Biochemist: This site on the urease accessory protein UreE from Alicyclobacillus mixes arginines and carboxylates with exposed hydrophobic side chains. How does one 94-residue minibinder accommodate both kinds of chemistry?

The target is: MKVTAIVGRETDFPNHQCDELRLESDDLARRVFRKRTAAGRELKVSLPRNTILRPGDVLLEDGGVIVVVRVEPEWVLAIYPASFEQIAQVGHQLGNRHIPIQIYENEILVAYHPLLESLFQGMDIECARVLRTLEQPFLHIFAPHMH

The starting binder is: SLEEFIEEFRRKLEEFVEKMAKEKGLTEEEYELVRKAAERYYKAVAKKIREMGLDPLSLEFLAKRYLPKSSRVEEDGPEEFVEDLEDRIERIEQ

Structural biologist: We can compare each variant with the working design, the best so far. However plausible, all these structures and binding effects are computed, not measured.

Biochemist: Binder R65 pairs with target D26 and hydrogen-bonds to the F138 backbone. How does R65F look for binding?

Structural biologist: Unremarkable, with predicted binding unchanged, so R65 stays. The ring lies against target D26, P100, F138 and H140, perhaps offsetting the lost polar bonds.

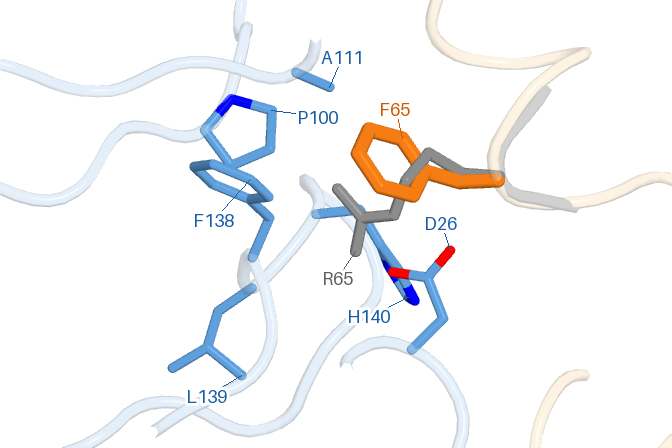
R65F beside target D26, F138 and H140, with the old side chain gray, the new one orange and target residues blue. In every panel, a dashed line is a polar contact in that particular model; the text follows the consensus of the predictions, so the two can differ.

Biochemist: Binder M52 touches target H98, I141 and F142, R65 and E75 pair with D26 and K35, and R91 grazes H140. Does M52W+R65K+E75Y+R91H sacrifice binding strength?

Structural biologist: Yes, predicted strength falls. W52 and K65 keep similar partners, but Y75 moves to target R30, and binder K69 and D76 lose salt bridges. Lost charge pairing may be responsible.

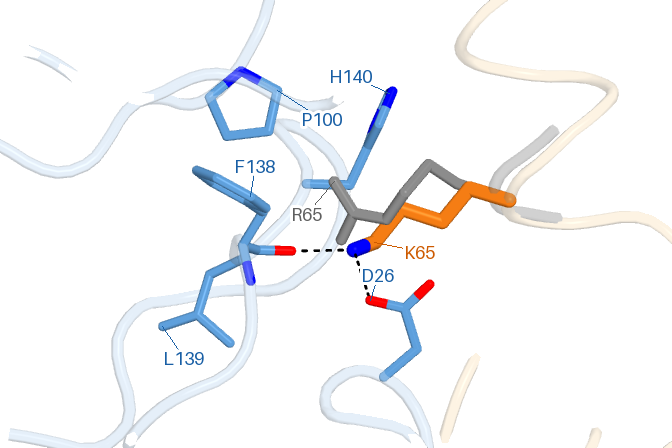
R65K beside target D26, F138 and H140.

Biochemist: Binder R72 lies against the like-charged target R30, and E83 pairs with R31. Would R72L+E83S make binding worse or better?

Structural biologist: Neither, as modelled. L72 contacts target L23, D27, R30, F33 and K35, while S83 gives up the salt bridge. Gain and loss may cancel.

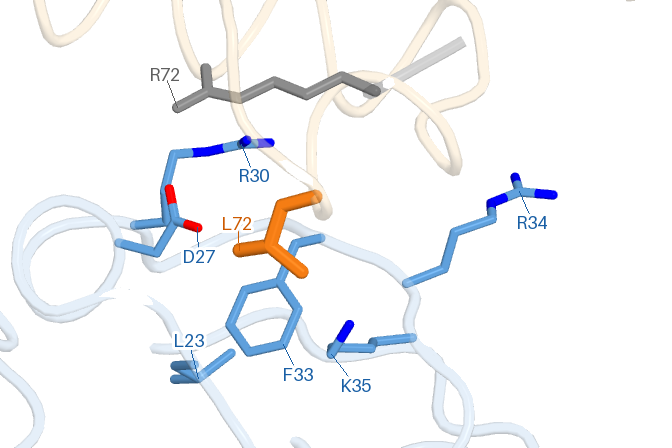
R72L near target D27, R30 and F33, with the old binder laid onto the new pose.

Biochemist: Binder L57 and F61 share target I99, H113 and L116. Would L57F+F61L bind more weakly or more strongly?

Structural biologist: The prediction is roughly equal. F57 shifts to target R97, L115 and L119 while L61 covers the shared residues, suggesting a patch that accepts different hydrophobic shapes.

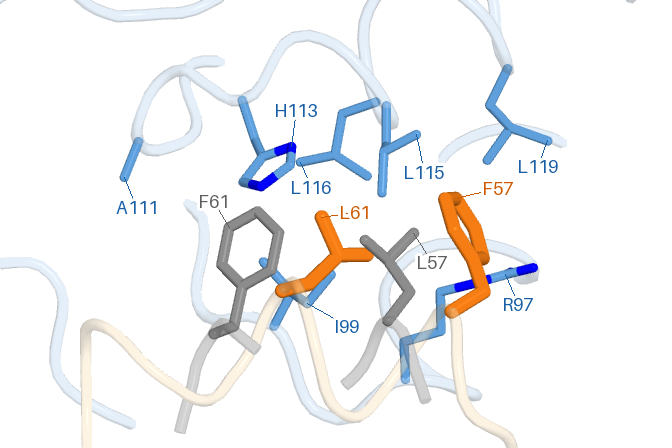
L57F+F61L among target R97, I99, L115 and L116.

Biochemist: Binder R72 touches target R30, E75 pairs with K35, E79 brushes R34, and Q94 has no regular partner. Does R72K+E75A+E79R+Q94L enhance affinity?

Structural biologist: No, predicted affinity is greatly diminished. The binder shifts, no new side chain engages firmly, and contacts with target H98 and F142 are lost. Removing two acids and adding an arginine near a basic surface is a plausible cause.

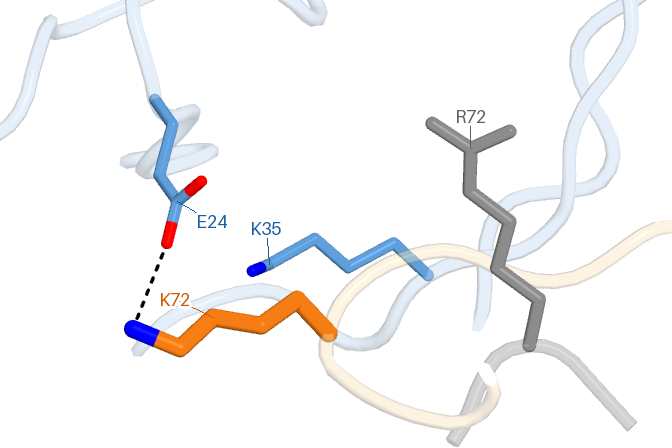
R72K with target E24 and K35, the old binder superimposed on the new pose.

Biochemist: Binder F61 contacts target I99, V110, A111, H113 and L116. Is binding preserved, improved or reduced by F61L alone?

Structural biologist: Preserved, in the model. Leucine no longer reaches target V110 or A111, but covering the other three apparently suffices.

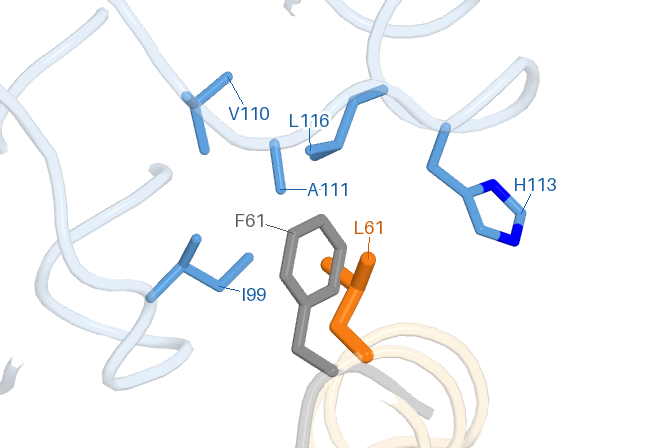
F61L among target I99, V110, A111, H113 and L116.

Biochemist: D76, in a binder loop, pairs with target R30 and hydrogen-bonds to the R34 backbone. How does D76M look?

Structural biologist: Poor; predicted binding deteriorates. Methionine only skims target R30 and V32, and binder D84 also loses its bridge to R30. The short carboxylate seems to anchor this loop in a way a nonpolar chain cannot.

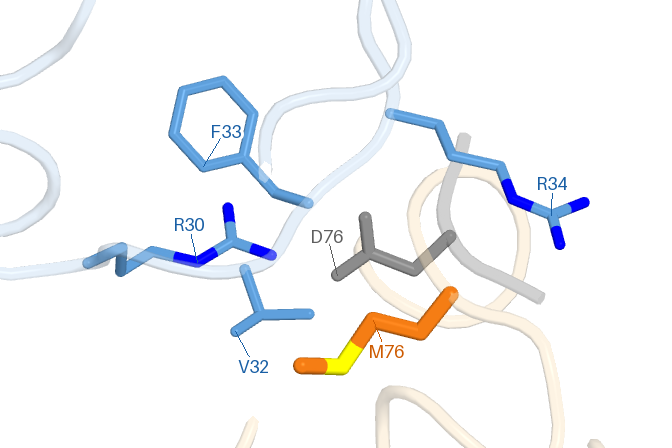
D76M near target R30, V32 and R34.

Biochemist: Binder K48 touches target F142, E60 bonds to H113, and E75 and D76 pair with K35 and R30. Does K48R+E60D+E75R+D76N sacrifice strength?

Structural biologist: Yes, a large loss is predicted. R48 and D60 keep their partners and N76 keeps the backbone bond, but both salt bridges go. R75 pairs with target E42 yet sits near R36. The loss of acids is again the likeliest explanation.

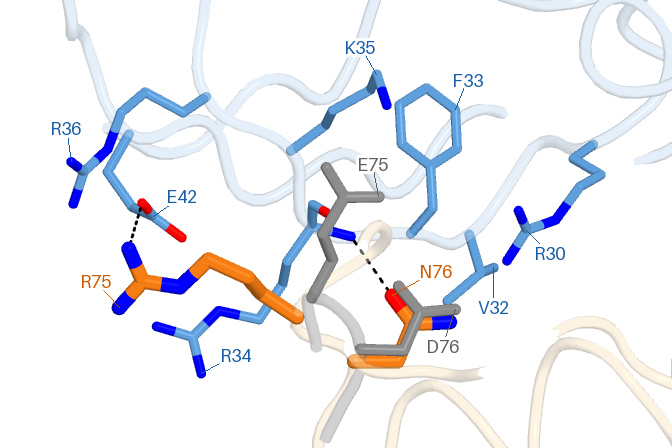
E75R+D76N near target R30, K35, R36 and E42.

Biochemist: Binder K48 and I92 touch target F142, L57 meets the patch around L115, and R72 adjoins R30. Would K48Y+L57M+R72D+I92S be worse or better?

Structural biologist: Neither is expected. Y48 bonds to the target F142 backbone, M57 retains L115 and L116, and D72 pairs with R30 but approaches the acidic D27. That repulsion and lost packing elsewhere may offset the gains.

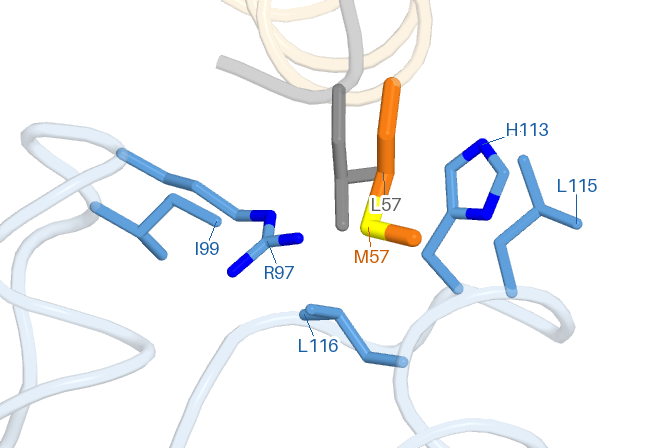
L57M beside target R97, L115 and L116.

Biochemist: Binder L62 rests on target I141 and F142, while E80 lies along V32 and F33 and pairs with R34. Would L62P+E80A bind more weakly or more strongly?

Structural biologist: Far more weakly, by prediction. P62 loses contact, and A80 retains only target V32. Proline may also distort the binder's third helix, though the two effects cannot be separated.

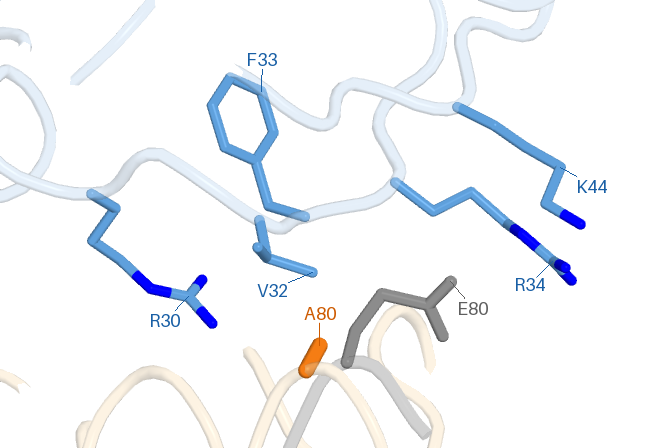
E80A beside target V32, F33 and R34.

Biochemist: Binder S1 has no lasting contact, S58 bonds to the target R97 backbone, F61 covers the I99 patch, and L62 touches I141 and F142. Does S1G+S58G+F61Y+L62I enhance affinity?

Structural biologist: Yes, predicted affinity rises, and all four enter the working design. Y61 contacts target I99, V110 and A111, I62 keeps I141, and binder L54 meets R97 as G58 loses that bond. These contacts do not clearly explain the gain.

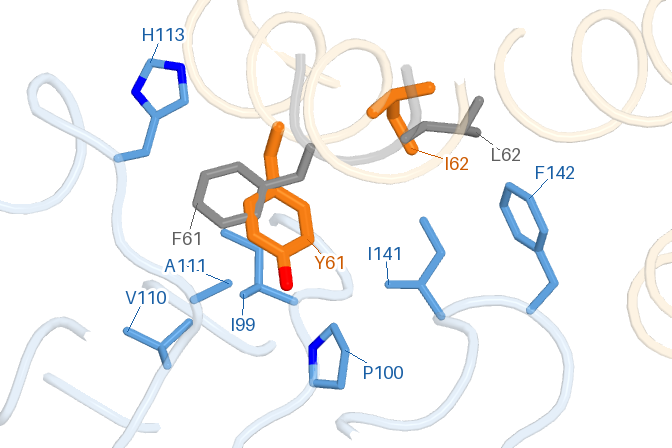
F61Y+L62I among target I99, A111, I141 and F142.

Biochemist: Binder R72 still sits near target R30. Is binding preserved, improved or reduced following R72Y?

Structural biologist: Improved, as computed, so Y72 is carried forward. It lies against target R30 and hydrogen-bonds to D27. Leucine and aspartate also remove the positive charge, without a net gain in their variants, so the ring and hydroxyl probably contribute.

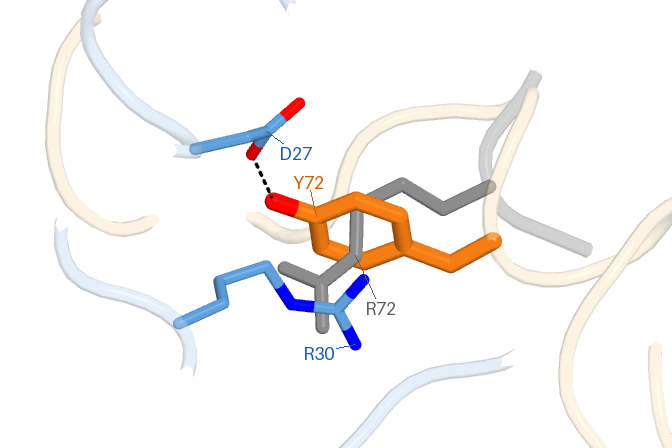
R72Y with target D27 and R30.

Biochemist: Binder E80 now pairs with target R34 and K44, and D87 with R31. How does E80D+D87E look?

Structural biologist: Poor; modelled binding weakens. E87 keeps its bridge, but D80 loses target F33 and K44. With charge unchanged, reach at binder position 80 probably matters.

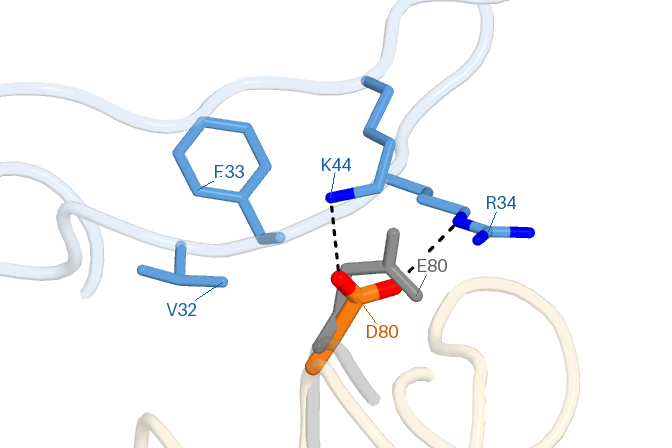
E80D beside target F33, R34 and K44.

Biochemist: Binder K48 touches target F142, L54 and L57 touch R97, and D76 holds R30 and R34. Does K48L+L54Y+L57M+D76K sacrifice strength?

Structural biologist: Yes, severely, according to the prediction. The binder cannot be placed reliably, so its new contacts are unknown. Reversing the charge beside target R30 is a reasonable suspect.

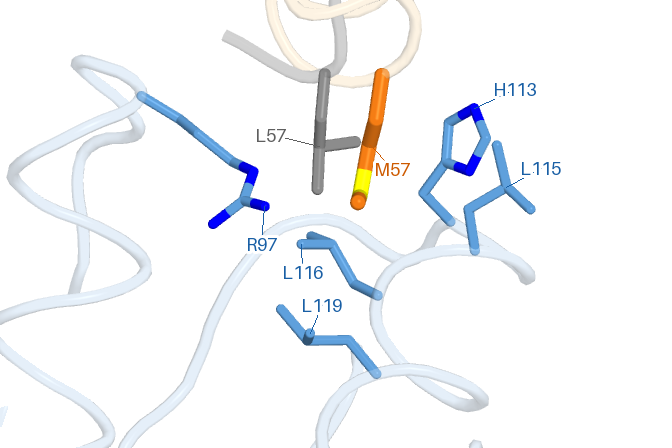
L57M with target R97, H113, L115 and L116.

Biochemist: Binder E75 pairs with target K35, and G77 grazes R34. Would E75M+G77N make binding worse or better?

Structural biologist: Much worse, in the model. The bridge disappears, and binder D76 and E80 lose contacts with target R34. Either the missing acid or a loop that needs glycine's flexibility could account for it.

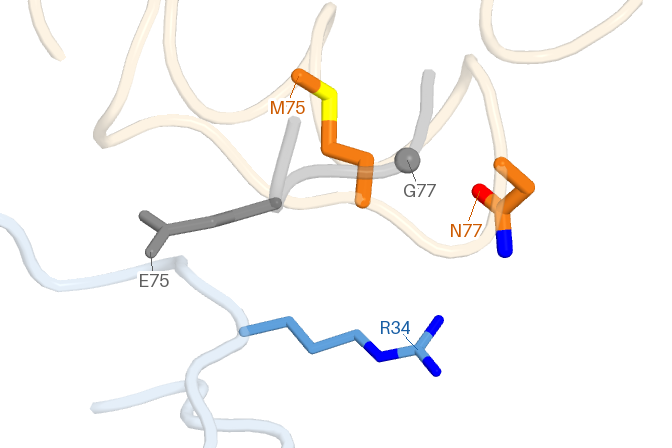
E75M+G77N near target R34, with the old binder overlaid on the new pose.

Biochemist: Binder R91 only brushes target A29. Would R91A bind more weakly or more strongly?

Structural biologist: Probably neither; predicted binding is about equal, and R91 stays. Alanine makes no persistent contact, so the arginine seems to contribute little.

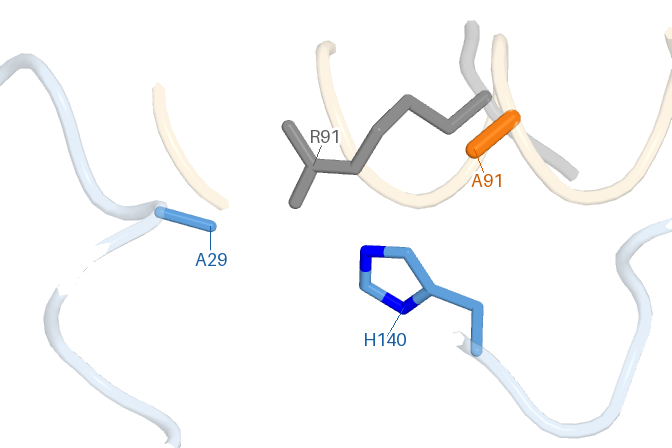
R91A near target A29 and H140.

Biochemist: I49, in the binder's second helix, has no consistent target partner. Does I49N enhance affinity?

Structural biologist: No, computed affinity is diminished. Asparagine has no partner either, so the contacts explain little. A polar group may disturb the binder's own packing.

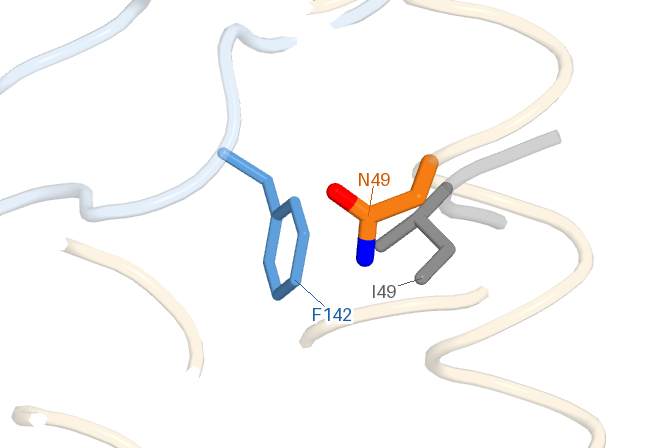
I49N near target F142.

Biochemist: Binder D84 pairs with target R30, and R91 skims A29. Is binding preserved, improved or reduced following D84L+R91A?

Structural biologist: Improved, by prediction, and both are kept. L84 rests against target R30, and A91 meets H140. Since R91A alone is neutral, D84L probably drives the gain, alone or in combination. Arginine offers a hydrocarbon stem for packing as well as a charge.

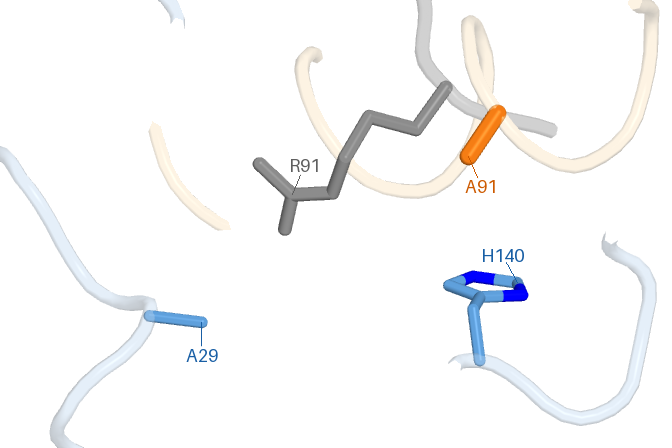
R91A with target A29 and H140.

Biochemist: Which design is best overall?

Structural biologist: The one carrying S1G+S58G+F61Y+L62I+R72Y+D84L+R91A. It is predicted to bind far better than the start, with a confidently modelled interface.

Its sequence is: GLEEFIEEFRRKLEEFVEKMAKEKGLTEEEYELVRKAAERYYKAVAKKIREMGLDPLGLEYIAKRYLPKSSYVEEDGPEEFVELLEDRIEAIEQ

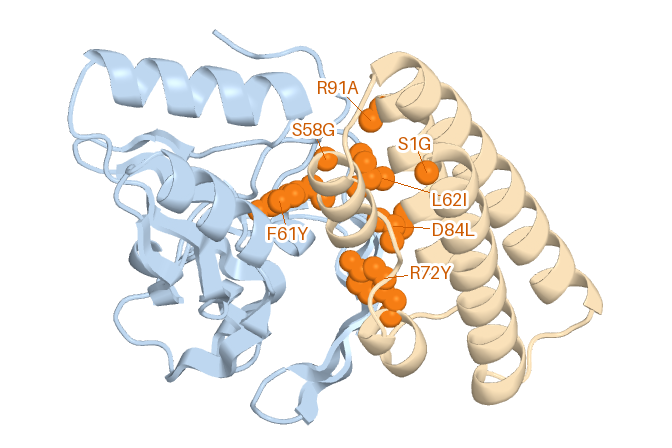
The final complex, with the target pale blue, the binder pale orange and side chains that differ from the start as orange spheres.

Biochemist: What does this target want from a binder?

Structural biologist: The predictions favor acids facing its basic stretch: binder E75 for target K35, D76 for R30, and the longer-reaching E80 for R34. Binder E83, D87 and E90 extend the pairing to target R31 and R49. Around R30, uncharged packing from binder Y72 and L84 complements D76, with the tyrosine also bonding to target D27.

They also favor hydrophobic or aromatic side chains at binder positions 57 and 61, over target I99, L115 and L116, where several shapes are tolerated. Binder M52, I62 and Y66 cover the target loop around F142.

They argue against removing or reversing the charges at binder positions 75 and 76, and against asparagine at 49. Shortening E80, placing proline at 62 and replacing G77 also look risky, though that evidence comes only from combined substitutions.